# Antibody Fv design against a DUF4258 domain-containing protein

The target was a DUF4258 domain-containing protein from unclassified Candidatus Micrarchaeota: MSVELTNFVKILKSKERKIAYTKHAPKRAETRSMSLGIFESDIKNETPVAVVEQKCESLGERKFDVYYRQASGLYHRYVIVLNETIRLITLMRISKDLQKNLVRKR

Starting Fv, with each chain numbered sequentially: VH: EVQLQQSGPELVKPGASVKISCKASGYDFTYHIMNWVKQSPEKSLEWIGEMLPVVGYITYNQNFKAKATLTVDQSSSTAYMQLKSLTSEDSAVYYCARSIKRGNIIIRRAFDVWGTGTTVTVSS VL: DIQMTQSPASLSASVGATVTITCRTSENINKYLAWYQQRQGKSPQLLVYAASNLADGVPSRFSGSGSGTQYSLKINSLQSEDVARYYCQHYYDSPPTFGGGTQLEIK

Backbone model:
Amino acid sequence: MSVELTNFVKILKSKERKIAYTKHAPKRAETRSMSLGIFESDIKNETPVAVVEQKCESLGERKFDVYYRQASGLYHRYVIVLNETIRLITLMRISKDLQKNLVRKR
Amino acid sequence: EVQLQQSGPELVKPGASVKISCKASGYDFTYHIMNWVKQSPEKSLEWIGEMLPVVGYITYNQNFKAKATLTVDQSSSTAYMQLKSLTSEDSAVYYCARSIKRGNIIIRRAFDVWGTGTTVTVSS
Amino acid sequence: DIQMTQSPASLSASVGATVTITCRTSENINKYLAWYQQRQGKSPQLLVYAASNLADGVPSRFSGSGSGTQYSLKINSLQSEDVARYYCQHYYDSPPTFGGGTQLEIK
């Protein structure tokens, strides 16, 4: 039932689990100018910089925010549900630099 | 040993601002979520918000969005909370608190290490 | 917001006694519950997370249990050092919220 926390990254990189999408995830990627191909490459080939567990209403599933570095100060957050598949719920671009927030005011 | 050392007590006038610091040691500050919690004189506890330093992601309790601003200085492993437009209702002890992490997975909004606390007293 | 109703508000017991503090929630929180101990003049310390997992270094006389909307913290063989204020807290949804606290005293 429970995912072994020490092996979580190995689970994401495993070829045994297939990636799936909610019906709205491709539309969110398009609206946000983000690539599902980059998501798939990140999950299978890269190591996330952070993994945060969220509540999940289904007891047979676990829900995570996973953060992947894209460039200096630029990250992607993917919300995934893990069971027999890796299901993408949504995705988001994150800028870490607080100076960029001040700069956008000019 | 994991420690969260907070700045000392503040006595301030209504309408002022205060910036509370929380210096982390004994763990990798960048890759843990830092939280802030208010404890009223009546001993009630309220969550203020969280920040994940590695990515700069911040979430606020709606009740504190107009009151609090969370920042970090990664080079000094220090989290900050600024409280503005202070009133007597802001008089409290404020804690920073680190989210639990098991292996490489952060358990959001459950706290394993709390800071030393910063008492803020707002008086006329 | 999920309401946390903690009882009793205060509690007095003898050294060696067994005490139970309860926490009732306004909706199912699926064991996303923590217990904290706060001694006089000190910061809170984690006792239990995920309803029943003891935090590192916490004596085995403490235990957490419960599911759904009802949770308990049990202290066996009460010690004088257990004088503190105890809080439950859910982390099921945003914002996380705390119970009102239980003050434990030795009589």
């Amino acid at each position: 039932m429970s995912v072994e926390l020490t092996n979580f990254v190995k689970i994401l990189k495993s070829k045994e689990r297939k990636i799936a999408y909610t019906k709205h995830a491709p539309k969110r990627a398009e609206t946000r100018s983000m690539s599902l191909g980059i998501f798939e490459s990140d999950i299978k080939n890269e190591t996330p910089v952070a993994v945060v567990e969220q509540k999940c209403e289904s007891l047979g599933e676990r829900k995570f925010d996973v953060y992947y570095r894209q460039a200096s100060g630029l990250y992607h957050r993917y919300v995934i549900v893990l069971n027999e598949t890796i299901r993408l719920i949504t995705l988001m671009r994150i800028s870490k630099d607080l100076q960029k927030n001040l700069v956008r005011k000019r | 040993e994991v420690q969260l050392q907070q700045s000392g007590p503040e006595l301030v006038k209504p309408g002022a601002s205060v910036k509370i610091s929380c210096k982390a040691s004994g763990y990798d500050f960048t890759y843990h979520i830092m939280n802030w919690v208010k404890q009223s004189p009546e001993k009630s506890l309220e969550w203020i918000g969280e920040m994940l330093p590695v990515v700069g992601y911040i979430t606020y309790n709606q009740n504190f969005k107009a009151k609090a601003t969370l920042t970090v200085d990664q080079s000094s492993s220090t989290a900050y909370m600024q409280l503005k437009s202070l009133t007597s209702e802001d008089s409290a002890v404020y804690y920073c608190a680190r989210s639990i992490k098991r292996g490489n997975i952060i358990i959001r909004r459950a706290f394993d290490v709390w800071g030393t606390g910063t008492t803020v007293t707002v008086s006329s | 917001d999920i309401q946390m109703t903690q009882s009793p508000a205060s509690l007095s017991a003898s050294v060696g006694a067994t005490v139970t503090i309860t926490c009732r929630t306004s909706e199912n929180i699926n064991k996303y519950l923590a217990w904290y101990q706060q001694r006089q003049g000190k910061s809170p310390q984690l006792l239990v997370y995920a309803a029943s997992n003891l935090a590192d270094g916490v004596p085995s006389r403490f235990s957490g249990s419960g599911s759904g909307t009802q949770y308990s913290l049990k202290i066996n063989s009460l010690q004088s050092e257990d004088v503190a204020r105890y809080y439950c807290q859910h982390y099921y949804d945003s914002p996380p919220t705390f119970g009102g606290g239980t003050q434990l005293e030795i009589k």

All structures and binding changes were computed from predicted interfaces rather than measured.

Step 1. VL p.Tyr32Met, in CDR-L1, ranked far worse than the starting design. The tyrosine had rested against target Lys55, and the variant could not be docked reliably. A flat ring probably supported the lysine's hydrocarbon stem better than a flexible methionine could.

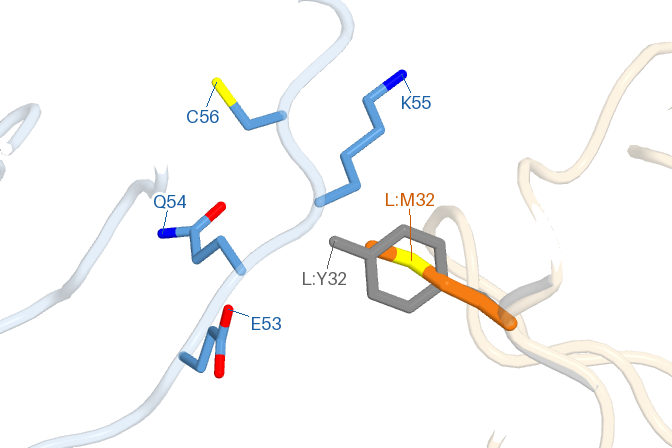
VL p.Tyr32Met overlaid on the earlier pose, with the old side chain gray, the new one orange and target Glu53 to Cys56 blue. Only one of the repeated predictions is pictured each time, with dashes for its possible hydrogen bonds; the text follows the consensus of the predictions, so the two can differ.

Step 2. VH p.Arg102Tyr, in CDR-H3, was a much poorer predicted binder than the start. The arginine had lain against target Leu5. No dependable complex emerged with tyrosine, perhaps because a rigid ring could not follow the path of the flexible arginine.

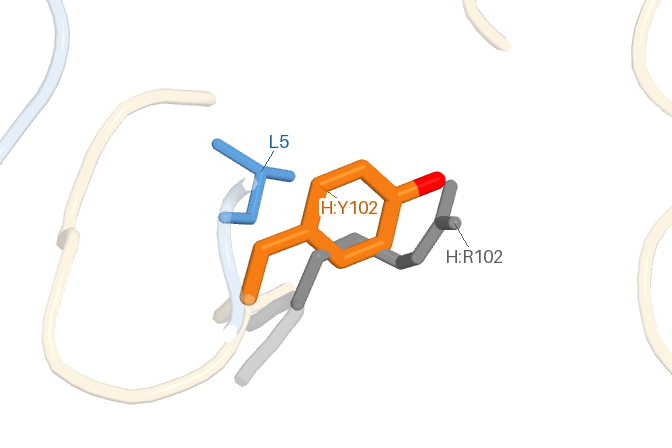
VH p.Arg102Tyr overlaid on the earlier pose, beside target Leu5.

Step 3. With VH p.Ile105Lys, in CDR-H3, the design came out far behind the start in the prediction. The isoleucine had nestled among target Leu5, Phe8, Val51 and Phe64. Burying a charge in that hydrophobic patch was probably costly, and the variant had no clear placement.

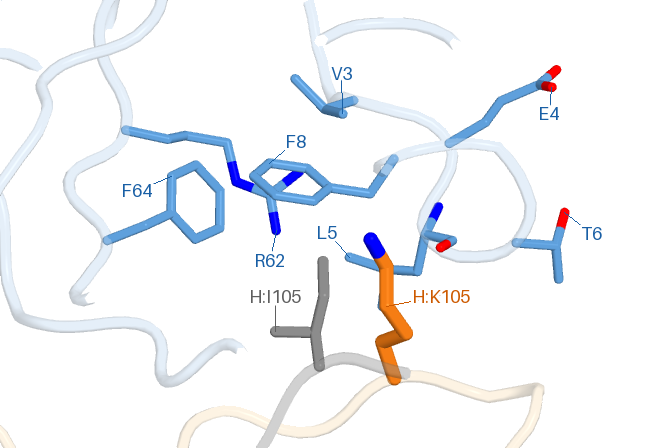
VH p.Ile105Lys overlaid on the earlier pose, near target Leu5, Phe8, Arg62 and Phe64.

Step 4. The CDR-H1 swap VH p.Tyr31Phe ranked far worse than the start. The tyrosine had only grazed target Val49, yet removing its hydroxyl left the docking uncertain. The contacts did not explain so large an effect.

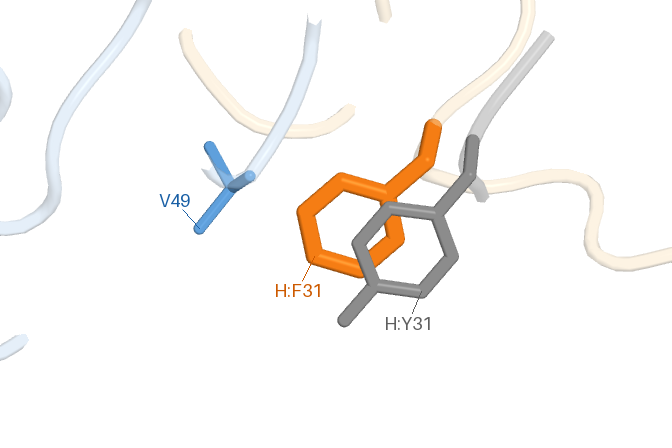
VH p.Tyr31Phe overlaid on the earlier pose, beside target Val49.

Step 5. VH p.Ile106Phe, in CDR-H3, was expected to be a much weaker binder than the start. The isoleucine had paired its backbone with those of target Val51 and Glu53 while leaning on Val52. The variant found no convincing fit, suggesting that this strand-like pairing suited a compact, β-branched residue.

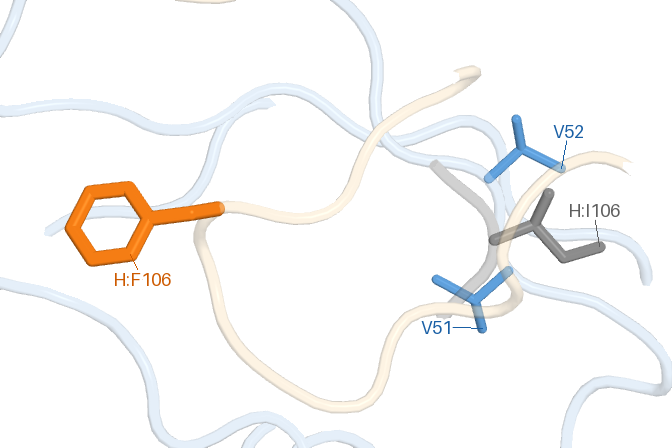
VH p.Ile106Phe overlaid on the earlier pose, beside target Val51 and Val52.

Step 6. VH p.Ala110Val, in CDR-H3, ranked better than the start and became the current lead. Neither residue touched the target consistently, but hydrogen bonds appeared elsewhere: between the backbones of VH Arg108 and target Glu53, from VL Tyr32 to the target Cys56 backbone, and from VL Tyr92 to target Glu57. The larger valine may have braced the nearby loops from within.

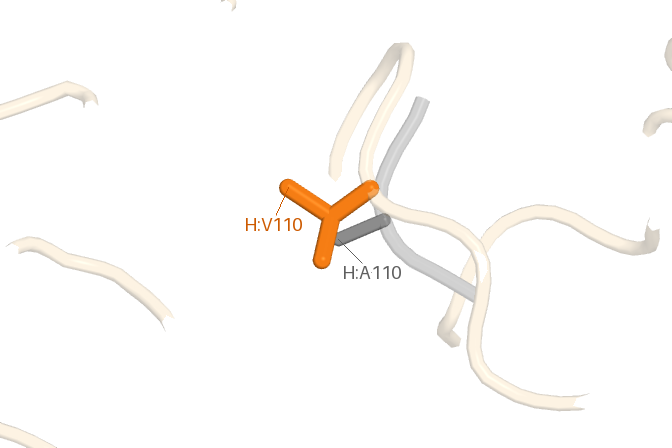
VH p.Ala110Val, with no target residue near enough to draw.

Step 7. Adding VH p.Val55Ile, in CDR-H2, gave a poorer predicted binder than the current lead. Like valine, isoleucine met target Tyr67 and Tyr75, but the Fv shifted. VH Leu52 and Tyr57 came off target Tyr67, and VH Tyr57 also left target Arg77. The extra carbon probably crowded a snug site.

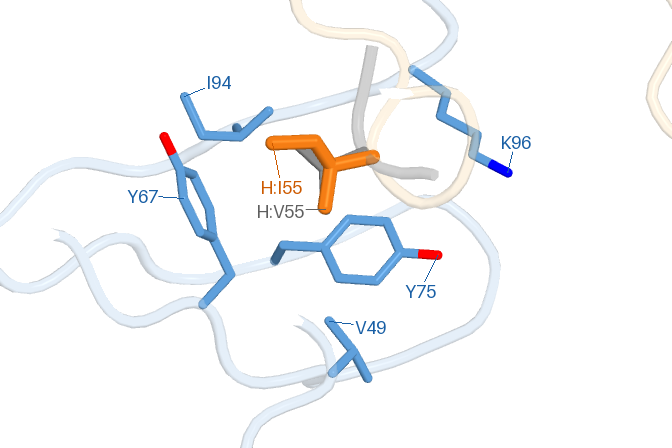
VH p.Val55Ile among target Val49, Tyr67, Tyr75, Ile94 and Lys96.

Step 8. In the prediction, VH p.Leu52Val, also in CDR-H2, fell far behind the current lead. Leucine had reached the ring of target Tyr67. The variant could not be placed with confidence, possibly because valine was too short to fill that space.

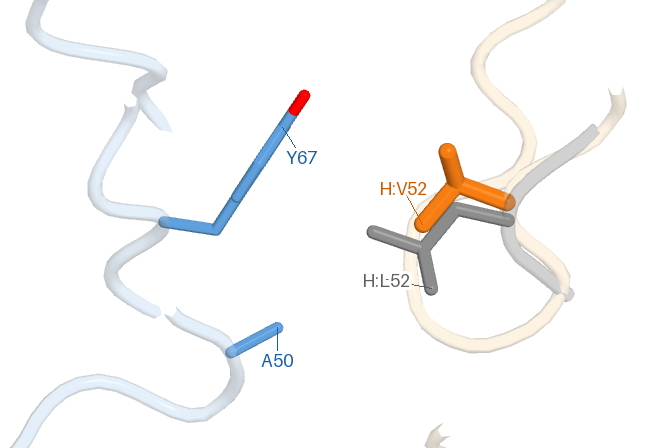
VH p.Leu52Val overlaid on the earlier pose, beside target Ala50 and Tyr67.

Step 9. VH p.Ile106Tyr ranked far worse than the current lead. As with phenylalanine, no reliable complex was modelled. An aromatic ring, with or without a hydroxyl, seemed too bulky to sit over target Val52 while the backbone paired with target Val51 and Glu53.

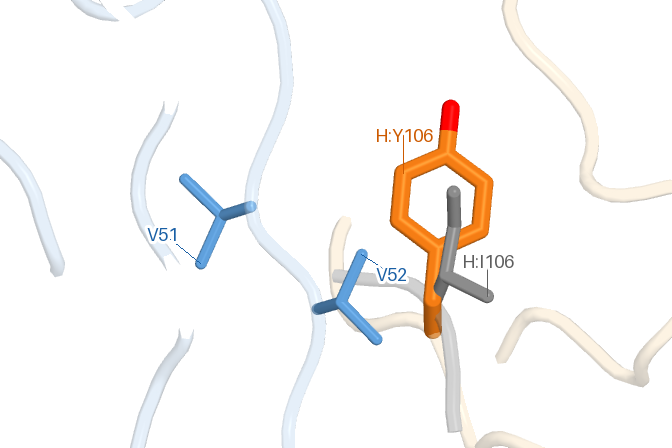
VH p.Ile106Tyr overlaid on the earlier pose, beside target Val51 and Val52.

Step 10. VH p.Arg108Pro, in CDR-H3, came out far ahead in the prediction and joined VH p.Ala110Val in the current lead. Arginine had touched target Val52, bonded to the Glu53 backbone and formed a salt bridge with Asp65, but it also sat near the target's positively charged Arg77. Proline kept only the Val52 contact. The Fv shifted, and VH Asn104 gained hydrogen bonds to the backbone of target Thr6 and Phe8, while VH framework residue Gln74 gained one to target Lys96. A stiffer loop and relief of charge repulsion may have outweighed the lost bonds.

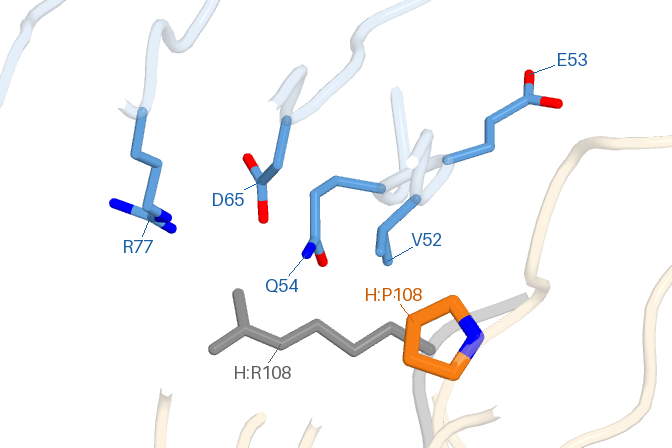
VH p.Arg108Pro with target Val52, Glu53, Gln54, Asp65 and Arg77.

Step 11. VH p.Ile105Asn was expected to bind far more weakly than the current lead. By then the isoleucine lay against target Thr6, Phe8, Val51, Glu53 and Phe64. Asparagine, like lysine, gave no trustworthy docking, suggesting that this largely hydrophobic site disfavored even an uncharged polar group.

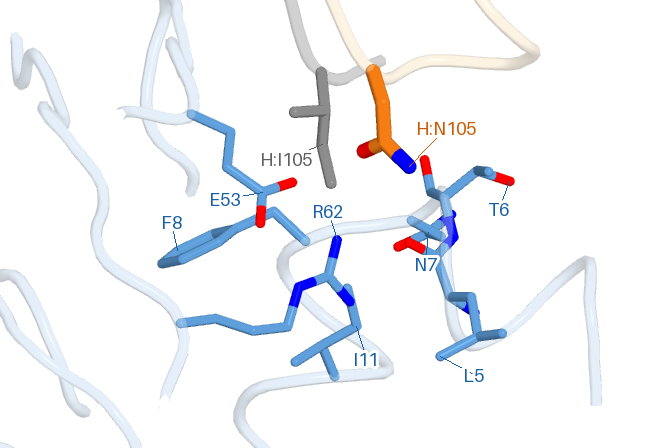
VH p.Ile105Asn overlaid on the earlier pose, near target Leu5, Thr6, Phe8 and Glu53.

Step 12. The CDR-H3 swap VH p.Ile107Lys made a much poorer predicted binder than the current lead. Isoleucine had only brushed target Glu53, whereas lysine formed a salt bridge with it but also approached target Arg62. The Fv moved, separating VH Tyr57, Gln74 and Asn104 from target Met92, Lys96 and Thr6, respectively. Repulsion and displacement probably cost more than the bridge supplied.

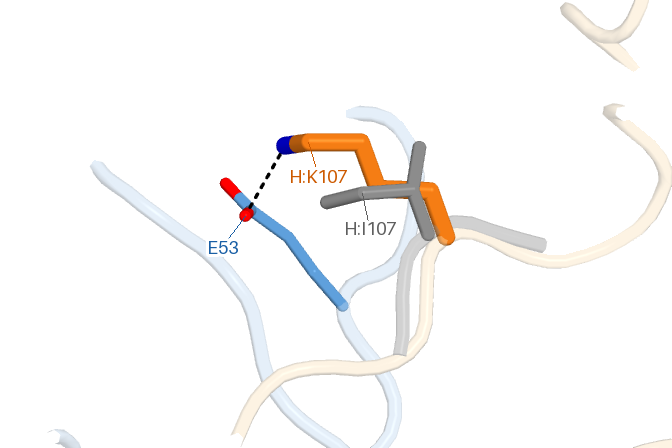
VH p.Ile107Lys beside target Glu53.

Step 13. VL p.Tyr32Trp ranked worse than the current lead. Tryptophan stayed on target Lys55 and reached Gln54, but gave up tyrosine's hydrogen bond to the target Cys56 backbone. Farther away, VH Asn104 lost its bonds to target Thr6 and Phe8, and VH Ile105 came off that threonine. Taken with methionine, this suggested that tyrosine's size and hydroxyl both mattered.

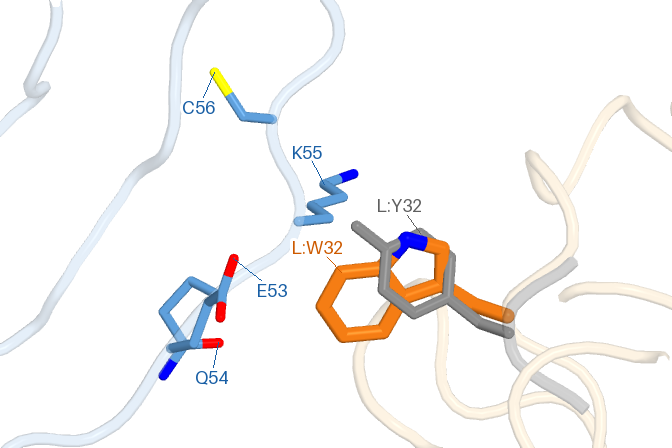
VL p.Tyr32Trp beside target Glu53 to Cys56.

Step 14. The prediction put VH p.Tyr57Arg, in CDR-H2, far behind the current lead. Tyrosine had spanned target Tyr67, Arg77, Met92 and Ile94, whereas arginine made no lasting contact. The Fv changed position, and VH Gln74 and Asn104 lost their hydrogen bonds to the target. A positive charge was probably ill suited to a hydrophobic surface that already carried an arginine.

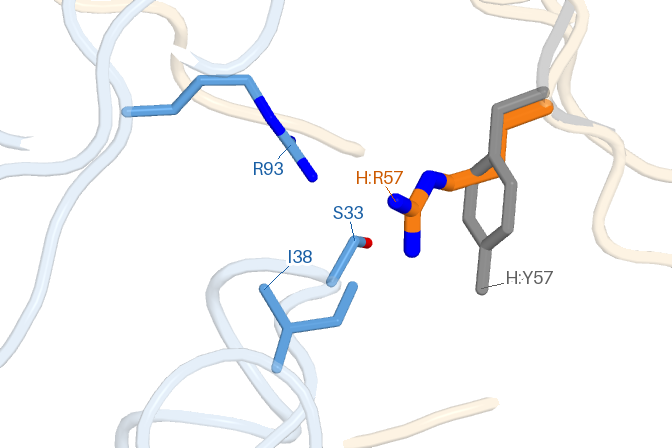
VH p.Tyr57Arg with the old binder overlaid on the new pose, showing target Ser33, Ile38 and Arg93.

Step 15. VH p.Ile33Val, in CDR-H1, ranked about level with the current lead and was not kept. Isoleucine had touched target Val52, while the shorter valine had no steady partner. That contact apparently mattered little, perhaps because VH Ile106 and Pro108 also covered target Val52.

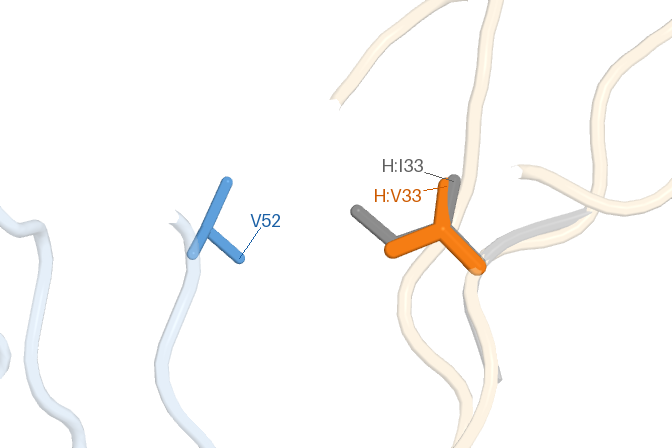
VH p.Ile33Val beside target Val52.

Step 16. With VL p.Asn30Ser, in CDR-L1, predicted binding was essentially unchanged, and the current lead stood. Asparagine had made no persistent contact, whereas serine hydrogen-bonded to target Glu57. The new bond may simply have replaced bonds to water.

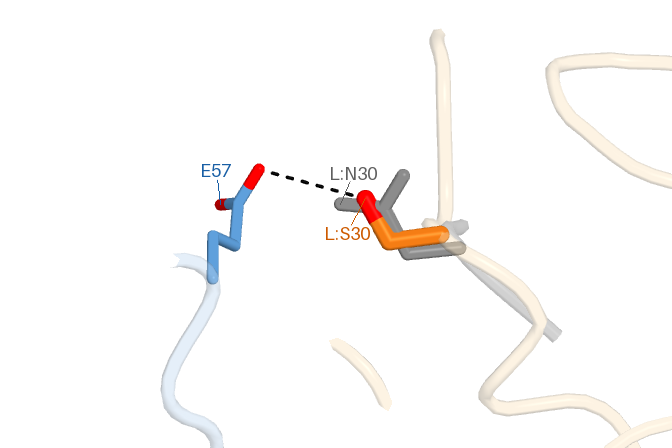
VL p.Asn30Ser beside target Glu57.

Step 17. VL p.Tyr92Thr, in CDR-L3, came out roughly even with the current lead in the prediction and was not carried forward. Threonine still rested on target Lys55 but lacked tyrosine's backbone hydrogen bond to it and the bond to target Glu57. Those polar contacts seemed dispensable.

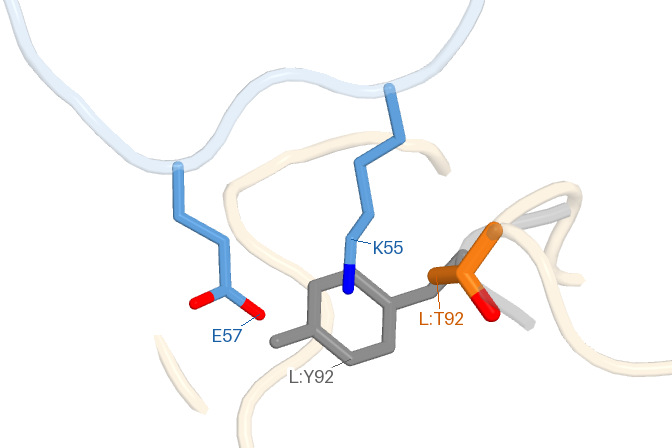
VL p.Tyr92Thr beside target Lys55 and Glu57.

The best design overall, VH p.Arg108Pro/p.Ala110Val, ranked far better than the start and had a confidently predicted interface: VH: EVQLQQSGPELVKPGASVKISCKASGYDFTYHIMNWVKQSPEKSLEWIGEMLPVVGYITYNQNFKAKATLTVDQSSSTAYMQLKSLTSEDSAVYYCARSIKRGNIIIPRVFDVWGTGTTVTVSS VL: DIQMTQSPASLSASVGATVTITCRTSENINKYLAWYQQRQGKSPQLLVYAASNLADGVPSRFSGSGSGTQYSLKINSLQSEDVARYYCQHYYDSPPTFGGGTQLEIK

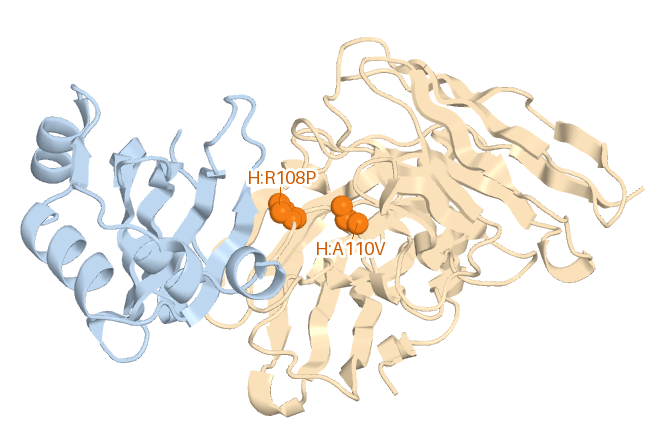
The final complex, with the target pale blue, the Fv pale orange and the side chains of VH p.Arg108Pro/p.Ala110Val as orange spheres.

Against this target, the predictions favored a CDR-H3 that paired its backbone with the target strand from Val51 to Glu53. That loop did best with hydrophobic isoleucine at VH 105, against target Phe8 and Phe64, and with compact isoleucine at VH 106. Proline at VH 108 and valine at VH 110 each helped, apparently by positioning other residues. In CDR-H2, the surface around target Tyr67 favored closely sized side chains: leucine at VH 52, valine at VH 55 and tyrosine at VH 57. VL Tyr32 suited target Lys55 and Cys56, and VH Tyr31 and Arg102 were worth retaining despite modest contacts. VH 33, VL 30 and VL 92 tolerated smaller residues.

The predictions disfavored polar residues at VH 105, aromatic rings at VH 106, extra bulk at VH 55 or VL 32, and positive charges near target Arg62 or Arg77. They rewarded swaps that improved the fit of the whole interface more than those that added a local salt bridge or hydrogen bond.